# Fitting a minibinder to an EF-Tu-like domain

The surface our binder covered was a stretch of β-strands and adjoining loops, with exposed hydrophobic side chains among charged ones. It belonged to a Herpetosiphon protein containing a translation elongation factor EFTu/EF1A C-terminal domain.

The target sequence: MPIWIHFEFLWIPPHFGGHPNPPFETMMTLISWQKYGDSPNGEGRTIRWIEFDYDETTREGYARCQFLINTPLPQGWLEPGLLLELTFGNNRILAIGKIVEERNR

The 75-residue starting binder: HRKSIGEEILEQLIKKIQDPEVTEYQLKRSRDTAIRIYQSQGKDPYVRERFEEHTKIAKQVNKDNGFGVEFPKVN

Here is the predicted structure of the unmutated complex.
């Protein structure tokens, strides 16, 4: 069964090391948890972007993503309010995320 | 006014770094996240105010706990 994650995000401007393009359909990113980054199992996870909204003016968005690997996460790691850092895995930060409940679109 | 995502996250960070059990690692991560928010939304005066508040509190937390966190200038 796929594991879903829903988050609001703030896209990092390209000249501060962010990605030169806005998010796109089927994009894969690495996420890491700010709170759990130095914990066991705290290494990043790969997610696939399934659906998202993005406002280029505010750089704010909302995304609904699936984990690439469906191994269960530790309990509590998907609770709303947890902060995420999104990368392509090369220390290039794409966005800061905050886990939220799924929105009805 | 309605809060931006950056303002909301900064408010959350301010609360989290005041936890008595905060670690040096957590404070460093909080500093870095705050800088990224400022880089993205720092022209919003509400975000700038929260960023400045976060920096002030983070410096005090650093001092009170004897951590070695550095606070670079941001543009």
């Amino acid at each position: 069964m796929p594991i879903w994650i829903h988050f609001e995000f703030l896209w990092i401007p390209p000249h501060f090391g962010g990605h030169p393009n806005p998010p796109f359909e089927t994009m894969m990113t690495l996420i890491s948890w700010q709170k759990y980054g130095d914990s066991p199992n705290g290494e990043g996870r790969t997610i696939r972007w399934i659906e998202f909204d993005y406002d280029e003016t505010t750089r704010e968005g909302y995304a609904r993503c699936q984990f690439l690997i469906n191994t269960p996460l530790p309990q509590g790691w998907l609770e709303p309010g947890l902060l995420l850092e999104l990368t392509f895995g090369n220390n290039r930060i794409l966005a800061i995320g905050k886990i939220v409940e799924e929105r009805n679109r | 006014h309605r809060k931006s995502i950056g303002e909301e996250i900064l408010e959350q960070l301010i609360k989290k770094i005041q936890d008595p059990e905060v670690t040096e690692y957590q404070l460093k991560r909080s500093r870095d996240t705050a800088i990224r928010i400022y880089q993205s939304q720092g022209k919003d005066p509400y975000v700038r105010e929260r960023f400045e508040e976060h920096t002030k509190i983070a410096k005090q937390v650093n001092k009170d706990n004897g951590f070695g966190v550095e606070f670079p200038k941001v543009n």

All structures and binding outcomes here were computational estimates, and none was measured. The binder met the target mainly through two helices. Each mutant was built on, and compared with, the best design so far, which I'll call the template.

## 1. E8→S

In helix 1, binder E8 formed a salt bridge with target K98 but also lay near the target's own E8. The predicted effect of E8→S on binding was favorable, and this mutant became the template. Serine still reached target K98 through a hydrogen bond, so it probably kept a useful partner while shedding the repulsion between glutamates.

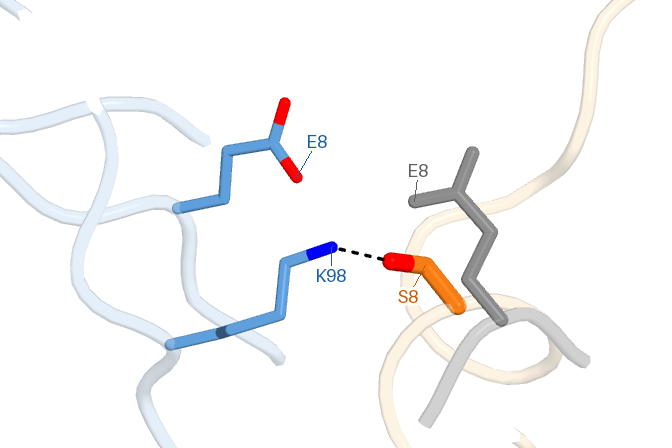
Binder E8→S beside target E8 and K98, with the old side chain gray, the new one orange and target residues blue. These views use one predicted model apiece and draw its polar contacts as dashes; the text goes by what most predictions agree on, which may be fewer bonds.

## 2. I5→E + R36→M

Binder I5, in helix 1, rested against target E8, F9 and E60, its backbone hydrogen-bonded to E60, while R36 in helix 2 touched target I12. After these mutations, the binder showed a loss in predicted affinity relative to the template. M36 met target I93, and E5 kept the backbone bond but brought its charge close to target E8 and E60. Repulsion was a plausible cause, though the two mutations were not separated.

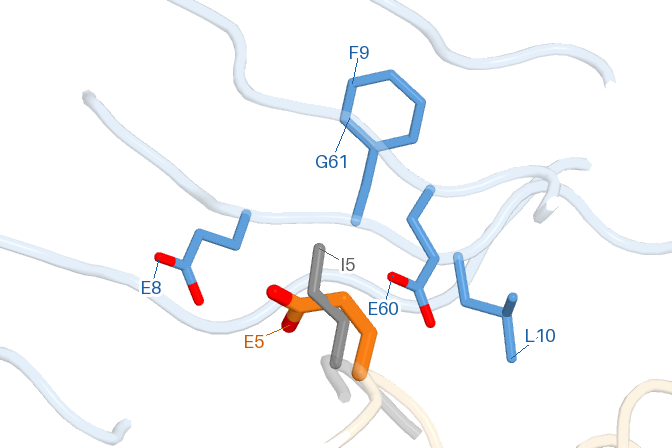
Binder I5→E with target E8, F9, L10 and E60.

## 3. T23→K

T23, in a binder loop, only grazed target D38. In the predictions, T23→K seemed to hurt binding badly. The mutant could not be placed reliably on the target, and so faint an original contact did not explain why.

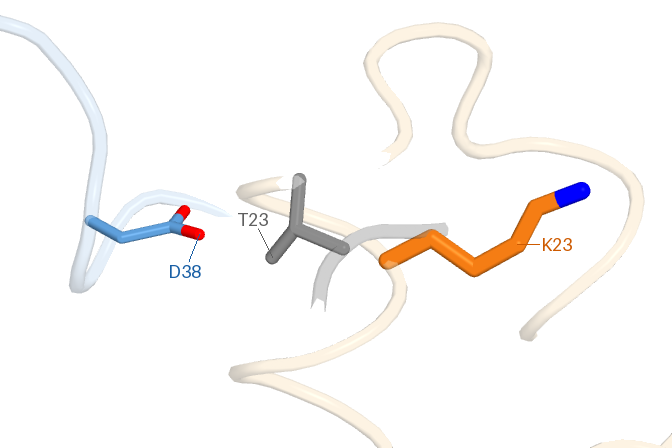
Binder T23→K near target D38, overlaid on the template's pose.

## 4. Q41→S

Binder Q41, in helix 2, lay against target L10 and hydrogen-bonded to target E60. With Q41→S, predicted affinity fell. Serine hardly reached L10 and lost the bond, suggesting that it was too short for either job.

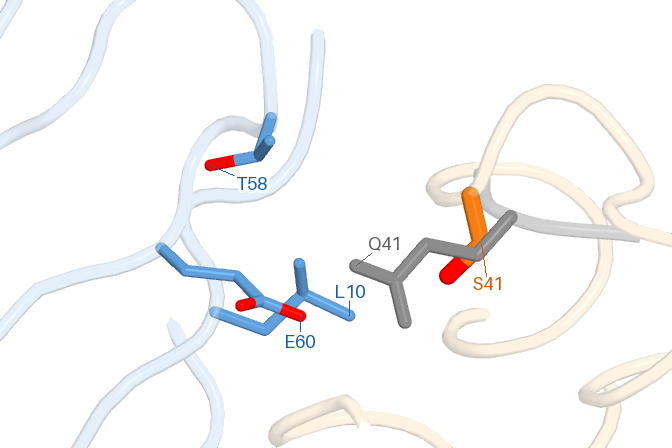
Binder Q41→S with target L10, T58 and E60.

## 5. I5→W + R29→M

Binder I5 sat against target E8, F9 and E60, while R29 in helix 2 touched target Q34 and formed a salt bridge with E85. As a result of these mutations, computed affinity decreased sharply, and no dependable bound arrangement emerged. Tryptophan may have crowded the strands, the loss of arginine's charge may have been costly, or both.

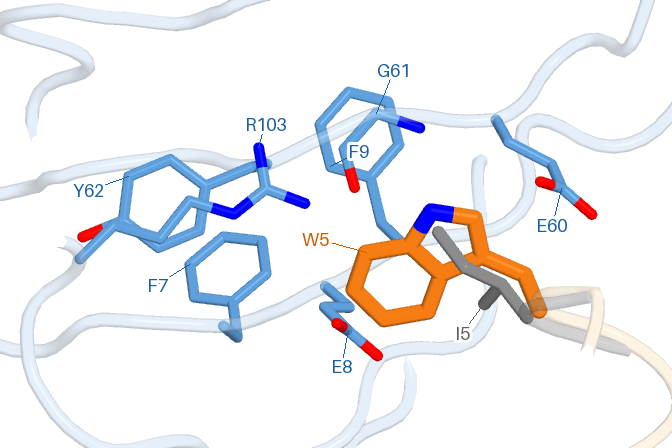
Binder I5→W overlaid on the template's pose, near target E8, F9, E60 and Y62.

## 6. R36→W

Binder R36, which touched target I12, was now changed alone. Against this target, R36→W made for a worse predicted binder. Tryptophan reached target I12, F16 and I93, so lost contact was not the explanation. Perhaps its rigid ring fitted these loops poorly.

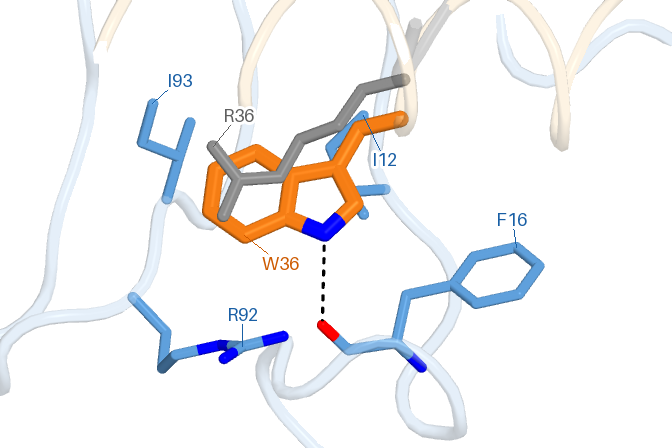
Binder R36→W among target I12, F16, R92 and I93.

## 7. R29→Y + Q39→I

Binder R29 paired with target E85, and Q39, farther along helix 2, leaned on target F16. The modelled effect of the two mutations on binding was strongly detrimental. No trustworthy complex was obtained. Neither replacement could supply a salt bridge, making its loss a suspect, but Q39→I may also have contributed.

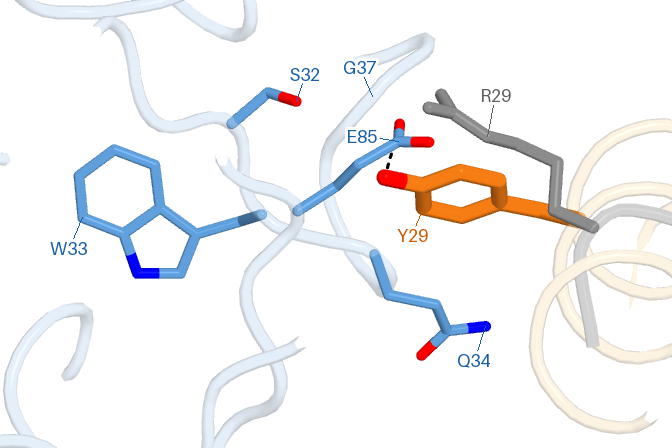
Binder R29→Y with target S32, Q34 and E85.

## 8. I37→A + S40→V

In helix 2, binder I37 touched target L10, and S40 touched target P13. After these mutations, the binder showed a large gain in predicted affinity and became the template.

A37 made only slight contact with target L10, while V40 settled against L10 and R59. Binder I5 and I9 now reached L10 too, and Q41 hydrogen-bonded to the backbone of target T58. Trimming one side chain and making another hydrophobic may have let both helices seat better, though neither mutation could be credited alone.

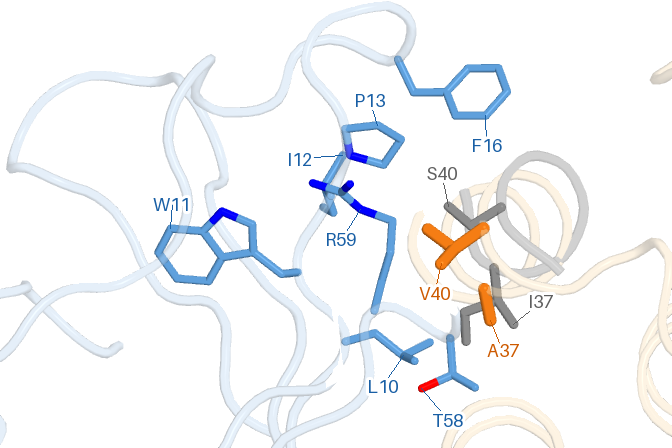
Binder I37→A + S40→V with target L10, P13, T58 and R59.

## 9. I5→T

Binder I5 now contacted target E8, F9, L10 and E60. I5→T seemed not to matter for predicted binding, so the template stayed. Threonine kept those contacts and added a hydrogen bond to E60. Being β-branched like isoleucine, it probably offered a similar shape.

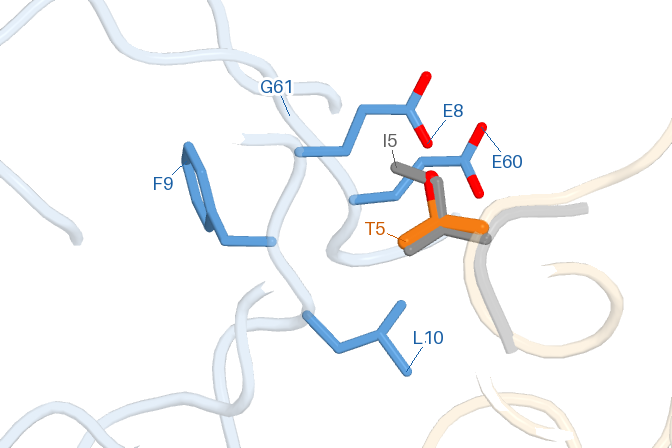
Binder I5→T with target E8, F9, L10 and E60.

## 10. S8→D + R29→Y

Binder S8 hydrogen-bonded to target K98, and R29 engaged target Q34 and E85. When both were replaced, predicted affinity fell. D8 formed a salt bridge with K98 but put negative charge back beside target E8. Y29 still touched Q34 but lost both the backbone hydrogen bond to it and the E85 salt bridge. Either electrostatic change could have been responsible.

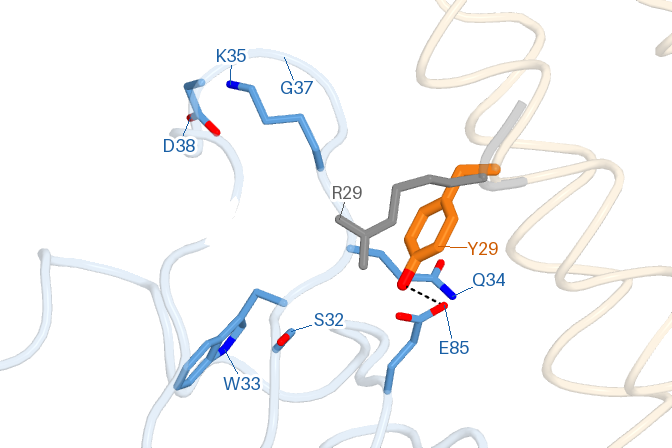
Binder R29→Y with target Q34, D38 and E85.

## 11. K16→D

Binder K16, in helix 1, skimmed target K35, G81, L82 and L83. As a result of K16→D, computed affinity increased, and the mutation joined the template. Aspartate only brushed K35 and L83, while elsewhere binder R2 gained a salt bridge with target E60. Removing a positive charge near target K35 was a plausible reason for the gain.

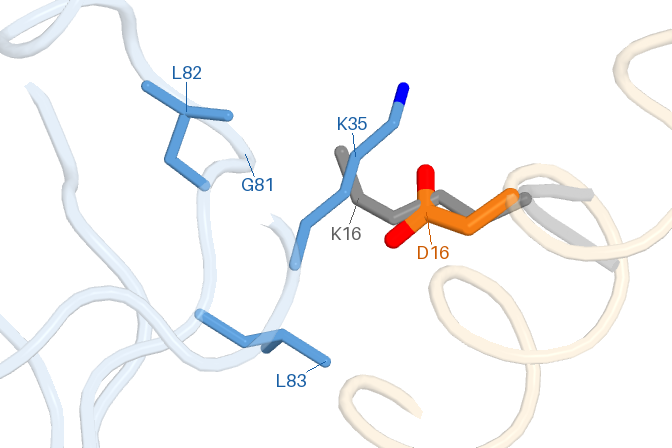
Binder K16→D near target K35, G81, L82 and L83.

## 12. R36→V

In this template, binder R36 touched target I93 and hydrogen-bonded to the backbone of target F16. R36→V made for an essentially unchanged binder in the predictions and was not kept. Valine touched target I12 instead, suggesting that arginine's contacts here were dispensable.

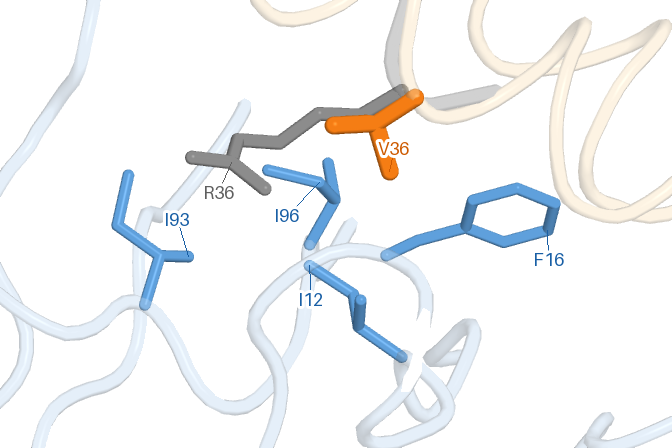
Binder R36→V among target I12, F16, I93 and I96.

## 13. R2→Y + V40→W

Binder R2, in a loop, formed a salt bridge with target E60, and V40 nestled against target L10, I12 and R59. The predicted effect of this pair on binding was detrimental. Y2 found no lasting partner. W40 spread across target L10, P13, F16, T58 and R59 and bonded to the T58 backbone, while binder Q41 lost its own bond there. The missing salt bridge or the added bulk may have outweighed the new contacts.

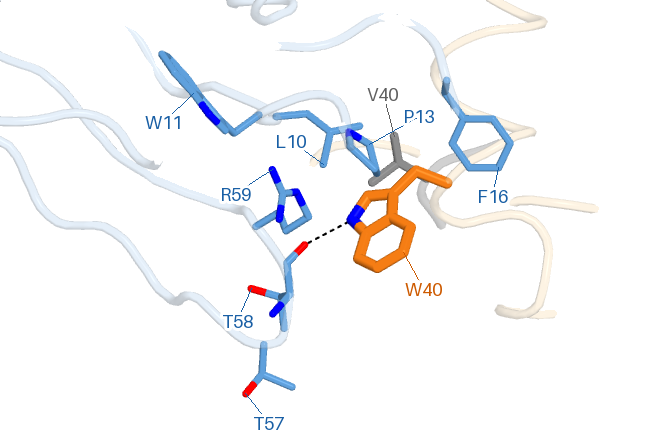
Binder V40→W with target L10, P13, F16, T58 and R59.

## 14. Q12→E + L13→A

In helix 1, binder Q12 touched target G81 and L83, and L13 also met L83. After these mutations, the binder showed a gain in predicted affinity, and both were carried forward. E12 kept glutamine's contacts and reached target K98, A13 largely withdrew from L83, and binder R29 gained a hydrogen bond to target S32. Attraction to K98 may have helped, although no salt bridge appeared, as may the room left by alanine.

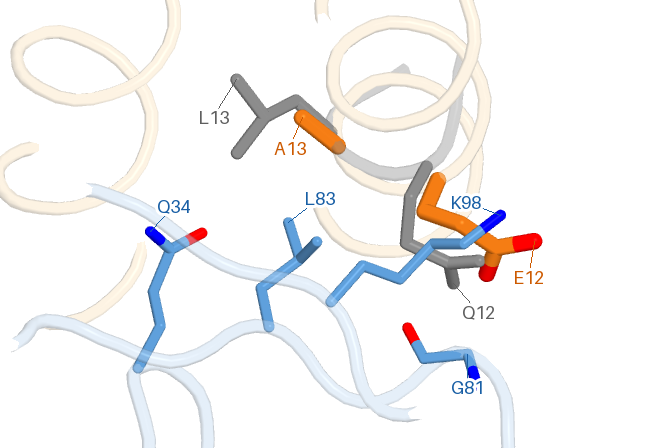
Binder Q12→E + L13→A with target Q34, G81, L83 and K98.

## 15. I9→V

Binder I9, in helix 1, lay across target L83, I96 and G97. I9→V seemed to make little difference to modelled binding, and isoleucine stayed. Valine retained only L83, so the longer reach apparently added little.

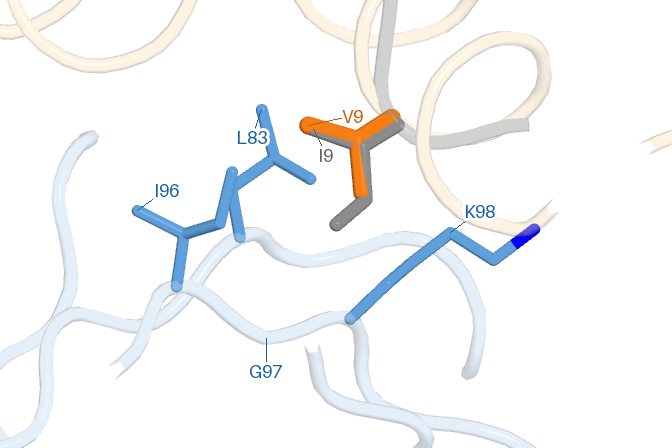
Binder I9→V with target L83, I96, G97 and K98.

## 16. D16→F + Y25→H

Binder D16 lightly touched target L83, and Y25 in helix 2 rested on target G37 and D38. With both replaced, predicted affinity held steady, and the template was retained. Binder F16 met target Q34 and K35, while H25 hydrogen-bonded to target D38. Unless the two effects cancelled, this suggested that losing lysine at position 16 had mattered more than gaining an acid.

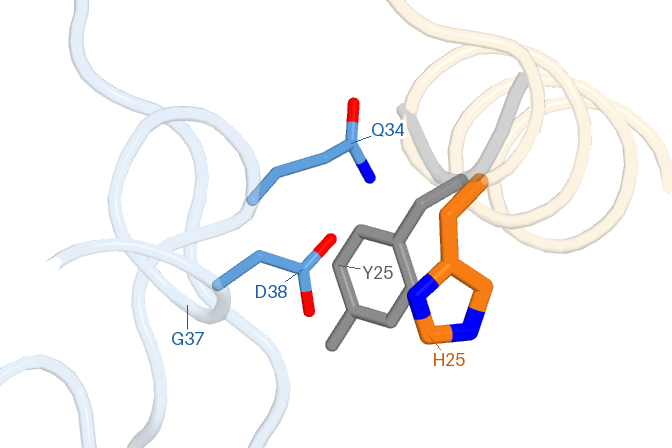
Binder Y25→H with target Q34, G37 and D38.

## What the target asked of a binder

The best design was mutant 14, carrying E8→S + Q12→E + L13→A + K16→D + I37→A + S40→V. It was predicted to bind far better than the start, with a confidently modelled interface.

Its sequence: HRKSIGESILEEAIKDIQDPEVTEYQLKRSRDTAIRAYQVQGKDPYVRERFEEHTKIAKQVNKDNGFGVEFPKVN

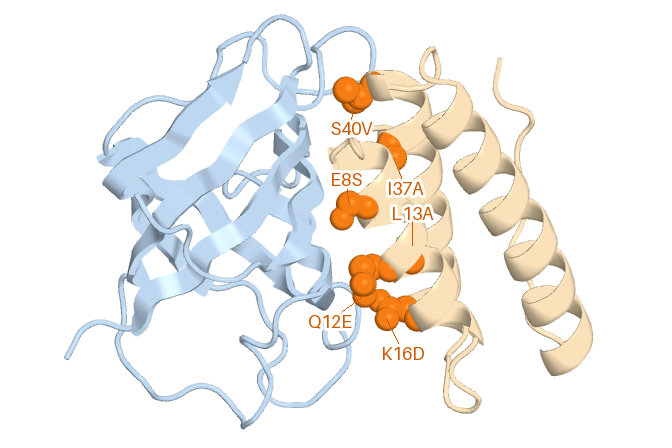
The final complex, with the target pale blue, the binder pale orange and side chains that differ from the start as orange spheres.

The predictions favored compact side chains over the target's hydrophobic strands: isoleucine or threonine at binder position 5, isoleucine or valine at 9, and alanine at 37 together with valine at 40 around target L10.

Around that center, they favored serine at binder position 8 and glutamate at 12 near target K98, the latter tested only with alanine at 13. They preferred aspartate to lysine at 16, and a glutamine at 41 long enough to reach target E60. Binder R29, paired with target E85, looked worth keeping, although it was never changed alone.

The predictions disfavored lysine at binder position 23 and tryptophan at 36, where arginine or valine served. Acids at 5 or 8, beside the target's glutamates, and tryptophan at 5 or 40 also looked best avoided, though most of that evidence came from paired mutations. On this surface, touching more of the target did not reliably improve predicted binding.